User: The target is a C40 family peptidase from Gammaproteobacteria.

Target sequence: MKDSLGKYGLVAAFTLLLGACANTPAPQGARTPGSESFRQHAVVEVPRFKIAEKSSSHATSEARHSVQLASHFARWKGTPYRFGGNSRSGIDCSGFVYVTFRDVLGITTPRTTAQLVKAGKRINEKQLSPGDLVFFNTGGRQRHVGIYIGDGKFMHASTSRGVVSSRLDSPYWARAYRESRRFLANRH

Starting minibinder sequence: MEKKYYRLTFTEGEEVIISAKNGKVEPLKGKWTKQIKRTVKDTLKNRNKDNPSIKLEEIDLEEQ

A model of the two together, with the target as the first chain:
Amino acid sequence: MKDSLGKYGLVAAFTLLLGACANTPAPQGARTPGSESFRQHAVVEVPRFKIAEKSSSHATSEARHSVQLASHFARWKGTPYRFGGNSRSGIDCSGFVYVTFRDVLGITTPRTTAQLVKAGKRINEKQLSPGDLVFFNTGGRQRHVGIYIGDGKFMHASTSRGVVSSRLDSPYWARAYRESRRFLANRH
Amino acid sequence: MEKKYYRLTFTEGEEVIISAKNGKVEPLKGKWTKQIKRTVKDTLKNRNKDNPSIKLEEIDLEEQ
């Protein structure tokens, strides 16, 4: 086991694990488990590494995002609505977008609906993909936002039902619909 | 402390009418699920803030 030859990545490379494909554990700080701090960091400080890691290109595909969003929804379904909330004990509509993008997609979004509707790229309703934001005018000054999950459905924090999914083509939501935005710039 | 009455309008257009006195809230009209109750109480605590998802109106029952 000469130091000079670990290039074969023998397993080999144990200590060193070489090879281009060795995203090696050798890098010391590569896997800082600041996951707890990461939550606070999404608000304040912590895991810049976590954000970078989540924004790195895992082999993204529409199917993979759809599965991740479905799992996320299953964990959050029924979470009660709370103005200004961003936790499982209570969450508002833009807060649900914020935690979903942070935890599923590794993206930090603006926190409020007013900021969200000015961000990202405008998308035609006919070209929605899972992860796109859908915005609604729900009466007078009332604004609402949800996340498209495919098949004409979106997930959102309803003020009366908590986190649920709804259909874009229902009479109410079709009438309330205003625009869609994409934060996942997969198109070049 | 006098009793006050409010109408709240929710995301899908659901309405509830409630009375409030000394921090106690009672439903007078509309669906009173656990989530609606929690949301109503939270909205009243923050009524000086503009909540884009819920319309809150103080009303006079004699007019309705």

Model: Every structure here, and every gain, loss or tie, is a computational estimate rather than a measurement.

User: What does P52->M do in the binder's loop?

Model: It makes a better predicted binder and becomes the incumbent. Like the proline, M52 rests on the target's F83 and forms a backbone hydrogen bond with its R143. The changes lie elsewhere: binder N46 reaches target F83 and binder N51 bonds to target S94, while binder I36 leaves target S160. Removing proline's rigid ring may let the loop settle differently.

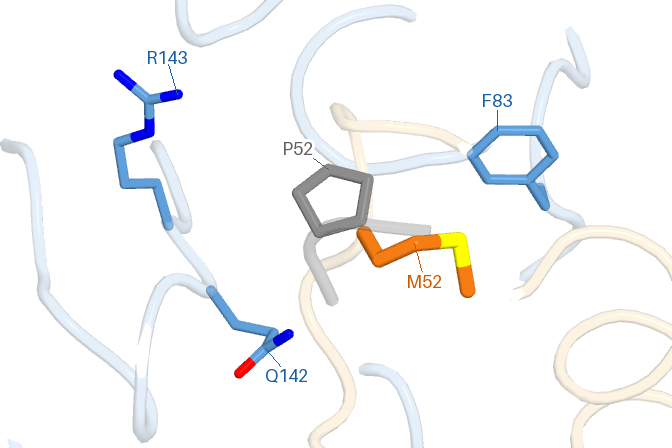
P52->M beside target F83, Q142 and R143, with the old side chain in gray, the new one in orange and target residues in blue. Each close-up shows one of several predicted models, with close polar atoms joined by dashes; a bond that most other predictions lack is treated as absent in the text.

User: What about K49->R with N51->D, in the same loop?

Model: The pair is predicted to be harmless but no help, and is not kept. R49 lies against the target's F83 as the lysine does. D51 trades asparagine's hydrogen bonds with target S94 and T113 for contact with F83. Those bonds may be dispensable, though one mutation could be offsetting the other.

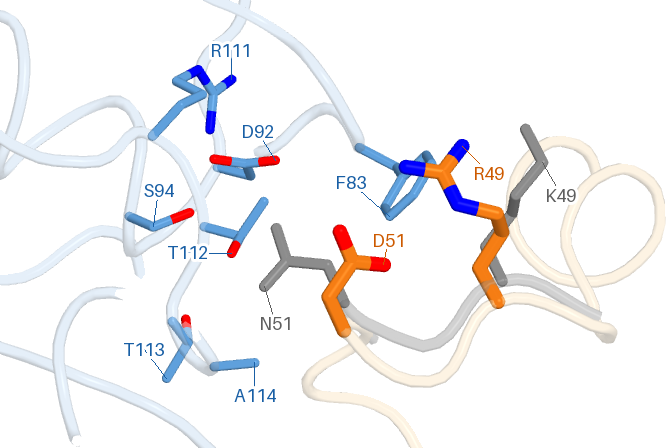
K49->R and N51->D, with target residues including F83, S94, T112 and T113.

User: And T11->V together with S53->D, in separate loops?

Model: This variant is predicted to bind more tightly and is the new incumbent. V11 gives up threonine's side-chain hydrogen bonds with target S158 and T159 but keeps a backbone bond to T159, nestling against T138, H144, S158 and W173. D53 leaves the target's T138, R143 and H144 to hydrogen-bond with its Y81, despite the like charge of target D92 nearby. Binder D50 also gains a salt bridge to target R141. Valine plausibly suits its partly aromatic surroundings, but neither mutation can be credited alone.

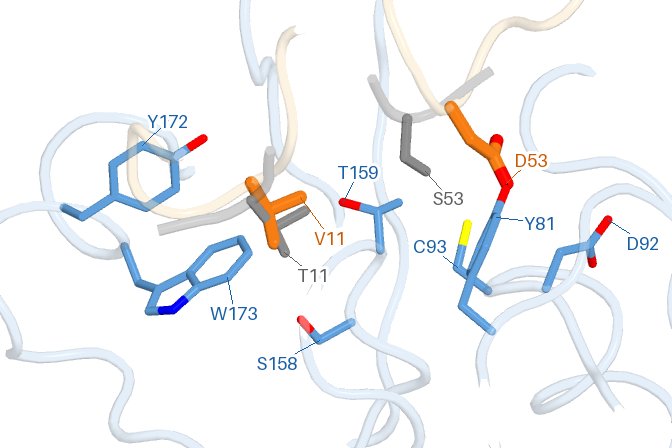
T11->V and S53->D, with target residues including Y81, D92, S158, T159 and W173.

User: How does E12->H fare, next door to V11?

Model: It ranks about the same, so the incumbent stays. The glutamate forms a salt bridge with target R161 and contacts Y172 and W173. Histidine loses the bridge but lies against the target's R161 and W173 and hydrogen-bonds to its S158. Binder E14 takes over the pairing with R161, which may compensate.

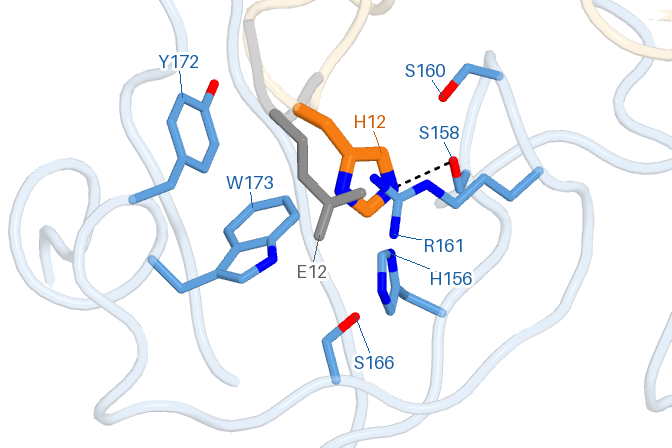
E12->H, with target residues including S158, R161, Y172 and W173.

User: What happens with the loop mutation D50->L?

Model: It is a far poorer predicted binder. The aspartate's salt bridge with target R141 disappears, and leucine finds no lasting partner. Binder N51 and M52 also lose contacts with target Q142 and R141, respectively. The short acid seems to help hold this loop against the target.

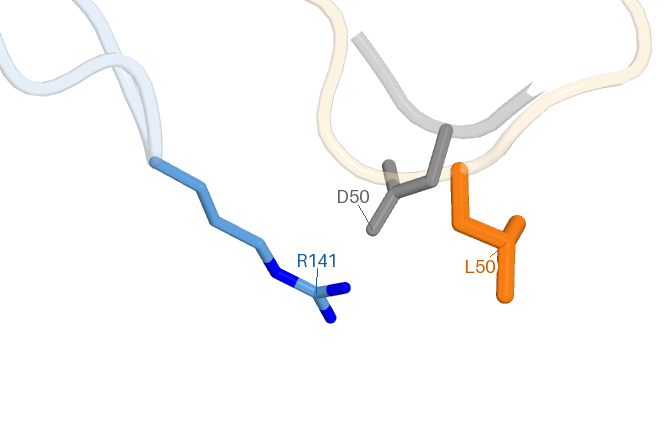
D50->L beside target R141.

User: What about F10->Y and V11->L, where the first strand ends?

Model: Together they are expected to hurt badly, and the variant has no reliable modelled placement on the target. In the incumbent, F10 covers target T159 and S160, and V11 fits beside H144 and W173. Both replacements are larger, so crowding is possible, but their effects cannot be separated.

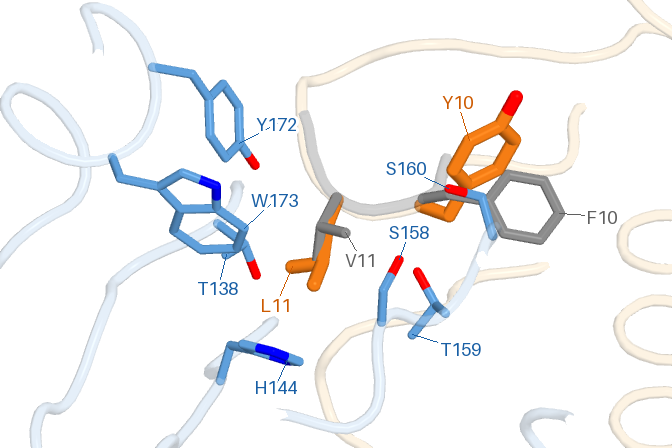
F10->Y and V11->L overlaid on the earlier design's pose, with target residues including H144, T159, S160 and W173.

User: How does E14->L do on the second strand?

Model: It is predicted to be neutral and is not adopted. In this incumbent the glutamate simply leans on target S160, and leucine does likewise. Binder D42 gains a salt bridge with target R82 while binder V11 loses target H144, so the small rearrangements may cancel.

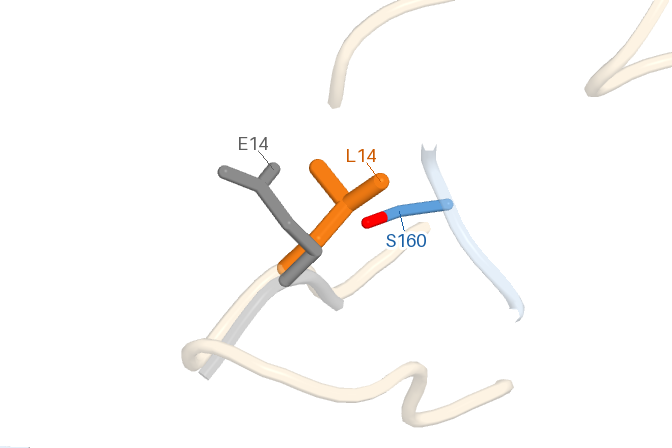
E14->L beside target S160.

User: And D50->H?

Model: This variant is predicted to bind more weakly. The salt bridge to target R141 is gone, and histidine only grazes target F83. A polar but mostly uncharged ring appears to be no substitute for the aspartate.

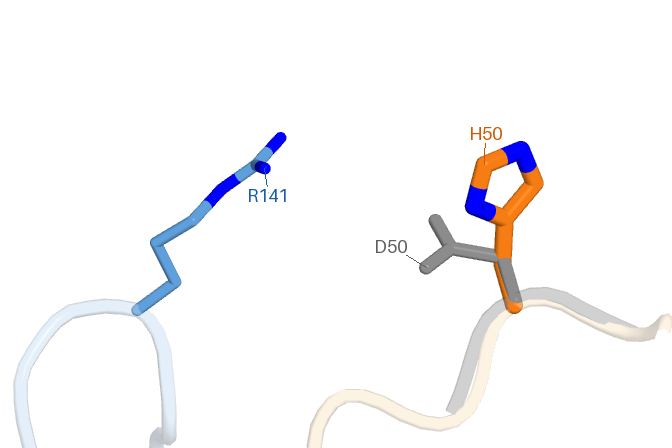
D50->H beside target R141.

User: What does Q35->L do in the binder's helix?

Model: It ranks much worse. Glutamine's amide hydrogen-bonds to the backbone of target R161 and G162, whereas leucine can only press against P80 and R161. The more distant bridge from binder D50 to target R141 also goes. An exposed stretch of target backbone probably prefers a polar partner.

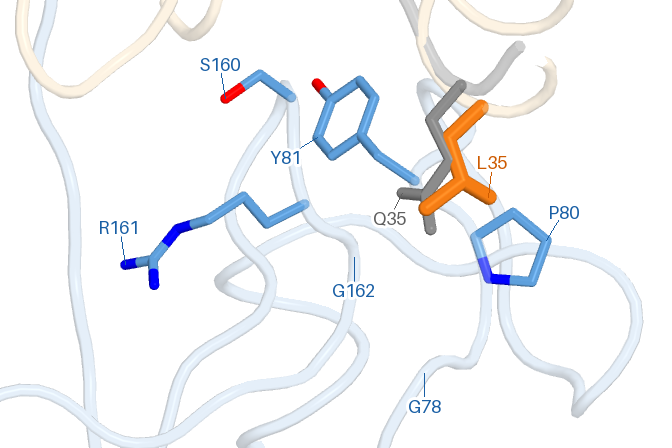
Q35->L, with target residues including P80, R161 and G162.

User: How about E12->L?

Model: It is predicted to be very harmful, leaving no trustworthy model of the complex. Leucine can make neither glutamate's salt bridge to target R161 nor its side-chain hydrogen bond to target W173. Since histidine is tolerated, the likely problem is losing polar bonding altogether, more than losing charge alone.

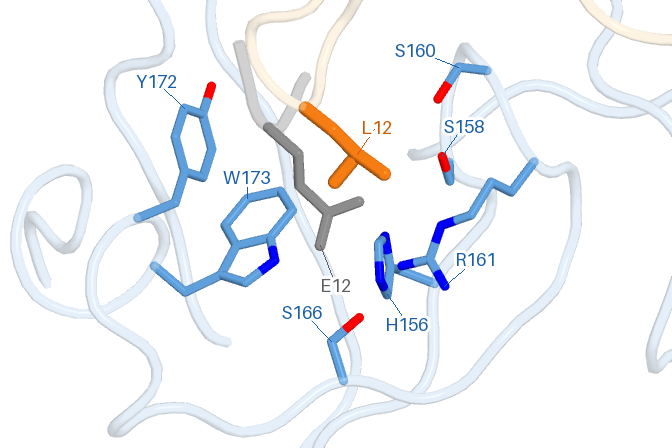
E12->L overlaid on the earlier design's pose, with target residues including R161, Y172 and W173.

User: What comes of T39->L, also in the helix?

Model: The variant is predicted to bind far more weakly. Both side chains touch target Y81, but with leucine, binder I36 loses target S160 and binder R38 loses target P80 and S89. The bulkier residue may prop the helix away from the surface.

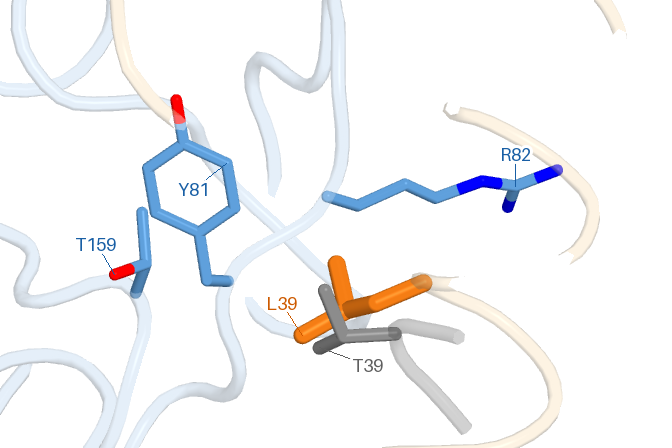
T39->L beside target Y81, R82 and T159.

User: And L61->E, near the binder's C-terminus?

Model: It is expected to help, and the variant becomes the incumbent. Neither residue has a persistent contact with the target. Across the binder, V11 shifts from target T138 and W173 toward T159 and Y172, and E12 gains a hydrogen bond to target S158. Glutamate may suit a solvent-facing position, but the contacts do not explain the gain.

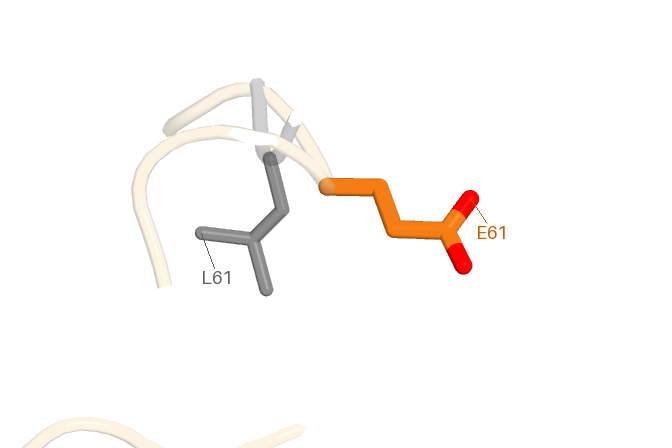
L61->E, with no target residue close enough to draw.

User: What about D50->E?

Model: It is a poorer predicted binder, although glutamate still forms the salt bridge with target R141. Binder V11 slides back toward target T138 and W173, and binder E12 loses its bond to target S158. Charge alone is apparently not enough: aspartate's shorter reach may set the spacing better.

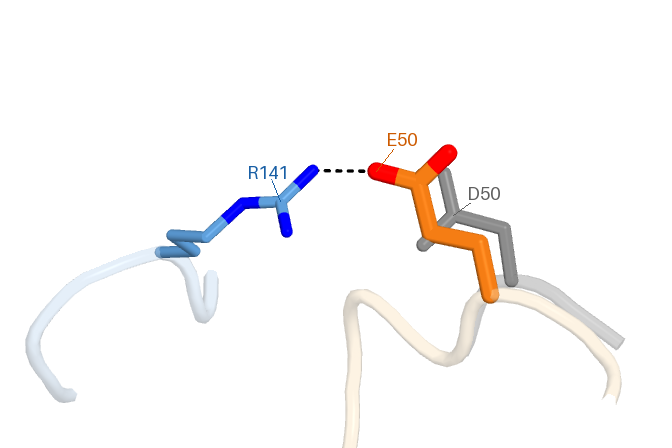
D50->E beside target R141.

User: How does K49->L turn out?

Model: It ranks far worse. Leucine still meets target F83, as lysine does, but the whole binder shifts, and its V11 and E14 lose hydrogen bonds to target Y172 and S160, respectively. The local contact does not explain this. Given that arginine is tolerated in the paired variant, a long, positively charged side chain may matter here.

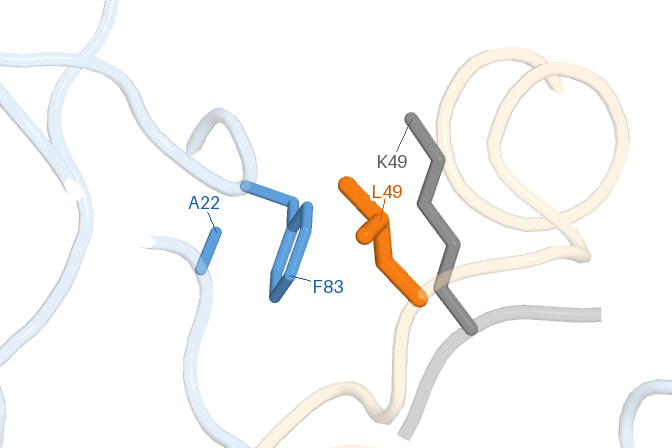
K49->L with the old binder overlaid on the new pose, showing target A22 and F83.

User: What does E14->L do now that the incumbent carries E61?

Model: This time it is expected to hurt a great deal. In this incumbent E14 hydrogen-bonds to target S160, which leucine hardly reaches. The binder moves, and its E12 loses the bond to target S158. The earlier tie comes from a design where E14 merely touches S160, so the cost seems to depend on the job the glutamate is doing.

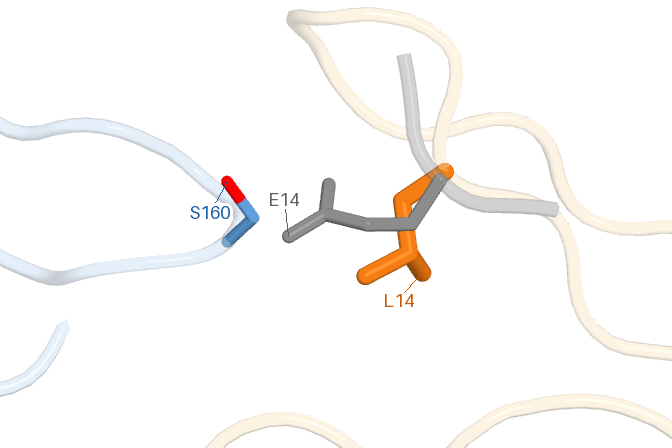
E14->L with the old binder overlaid on the new pose, showing target S160.

User: And E12->Q?

Model: It is predicted to be harmful. Glutamine rests on target Y172 and W173 but lacks glutamate's salt bridge to R161 and hydrogen bonds to S158 and S160. A similar shape therefore seems insufficient. Histidine, which ties in an earlier incumbent, does bond to S158 and has binder E14 covering target R161.

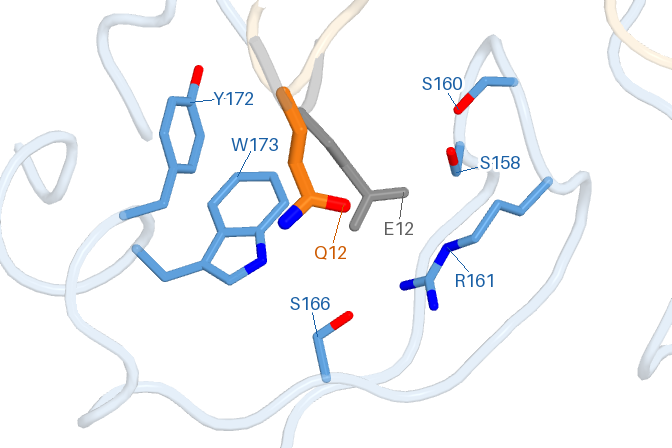
E12->Q, with target residues including S158, S160, R161, Y172 and W173.

User: What happens with F10->N?

Model: It makes a much poorer predicted binder, with no dependable position on the target. A small polar amide replaces the broad ring that lies over target T159 and S160. That probably removes important packing and could also unsettle the binder's own fold.

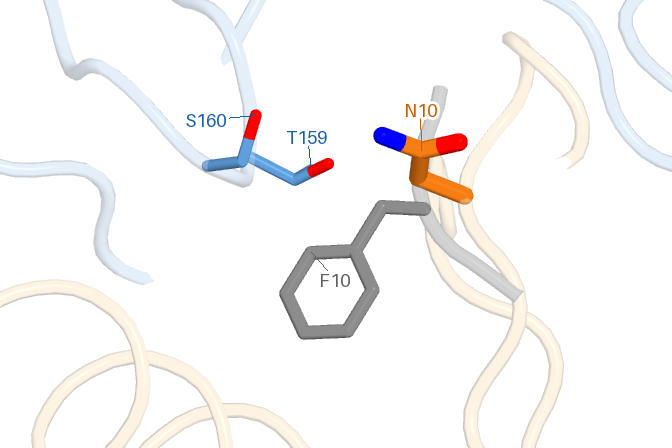
F10->N overlaid on the earlier design's pose, beside target T159 and S160.

User: And F10->V?

Model: It is predicted to bind much more weakly, again without a credible docked arrangement. Valine is nonpolar but far smaller than the ring covering target T159 and S160. Hydrophobicity alone appears inadequate, pointing to phenylalanine's size and flat shape.

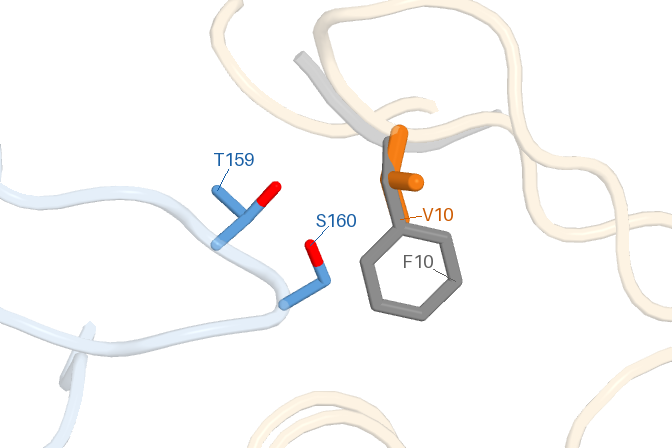
F10->V overlaid on the earlier design's pose, beside target T159 and S160.

User: Which design comes out best overall?

Model: The incumbent carrying P52->M, T11->V, S53->D and L61->E. It is a far better predicted binder than the starting design, and its interface is modelled with confidence.

Final sequence: MEKKYYRLTFVEGEEVIISAKNGKVEPLKGKWTKQIKRTVKDTLKNRNKDNMDIKLEEIDEEEQ

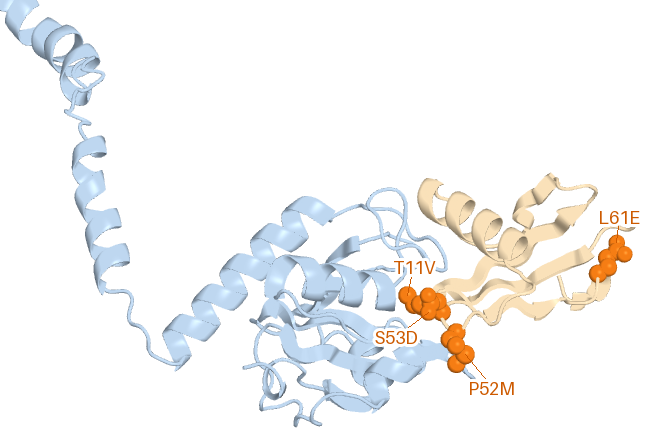
The whole final complex, with the target in pale blue, the binder in pale orange and side chains that differ from the start as orange spheres.

User: What does this target want from a binder?

Model: The predictions favor close packing and polar bonding around the target's S158 to R161 loop. On the binder, that means phenylalanine at 10, a compact residue such as valine at 11, and glutamate at 12 to pair with target R161, though histidine is tolerated in one background. Position 14 should be able to hydrogen-bond with target S160. In the helix, the predictions prefer polar Q35 and small T39 to leucine.

Along the binder's later loop, they favor a long basic residue at 49 against target F83, and specifically aspartate at 50 for target R141. Methionine is preferred to proline at 52, whose backbone bonds to target R143. D53 meets target Y81, but its support comes only jointly with V11. Away from the interface, glutamate ranks better than leucine at 61.

The changes to avoid are shrinking F10, enlarging positions 10 and 11 together, lengthening or neutralizing D50, and swapping E12 for its amide. Above all, the predictions disfavor leucine in place of the binder's polar interface residues: it never helps, and usually carries a large predicted cost.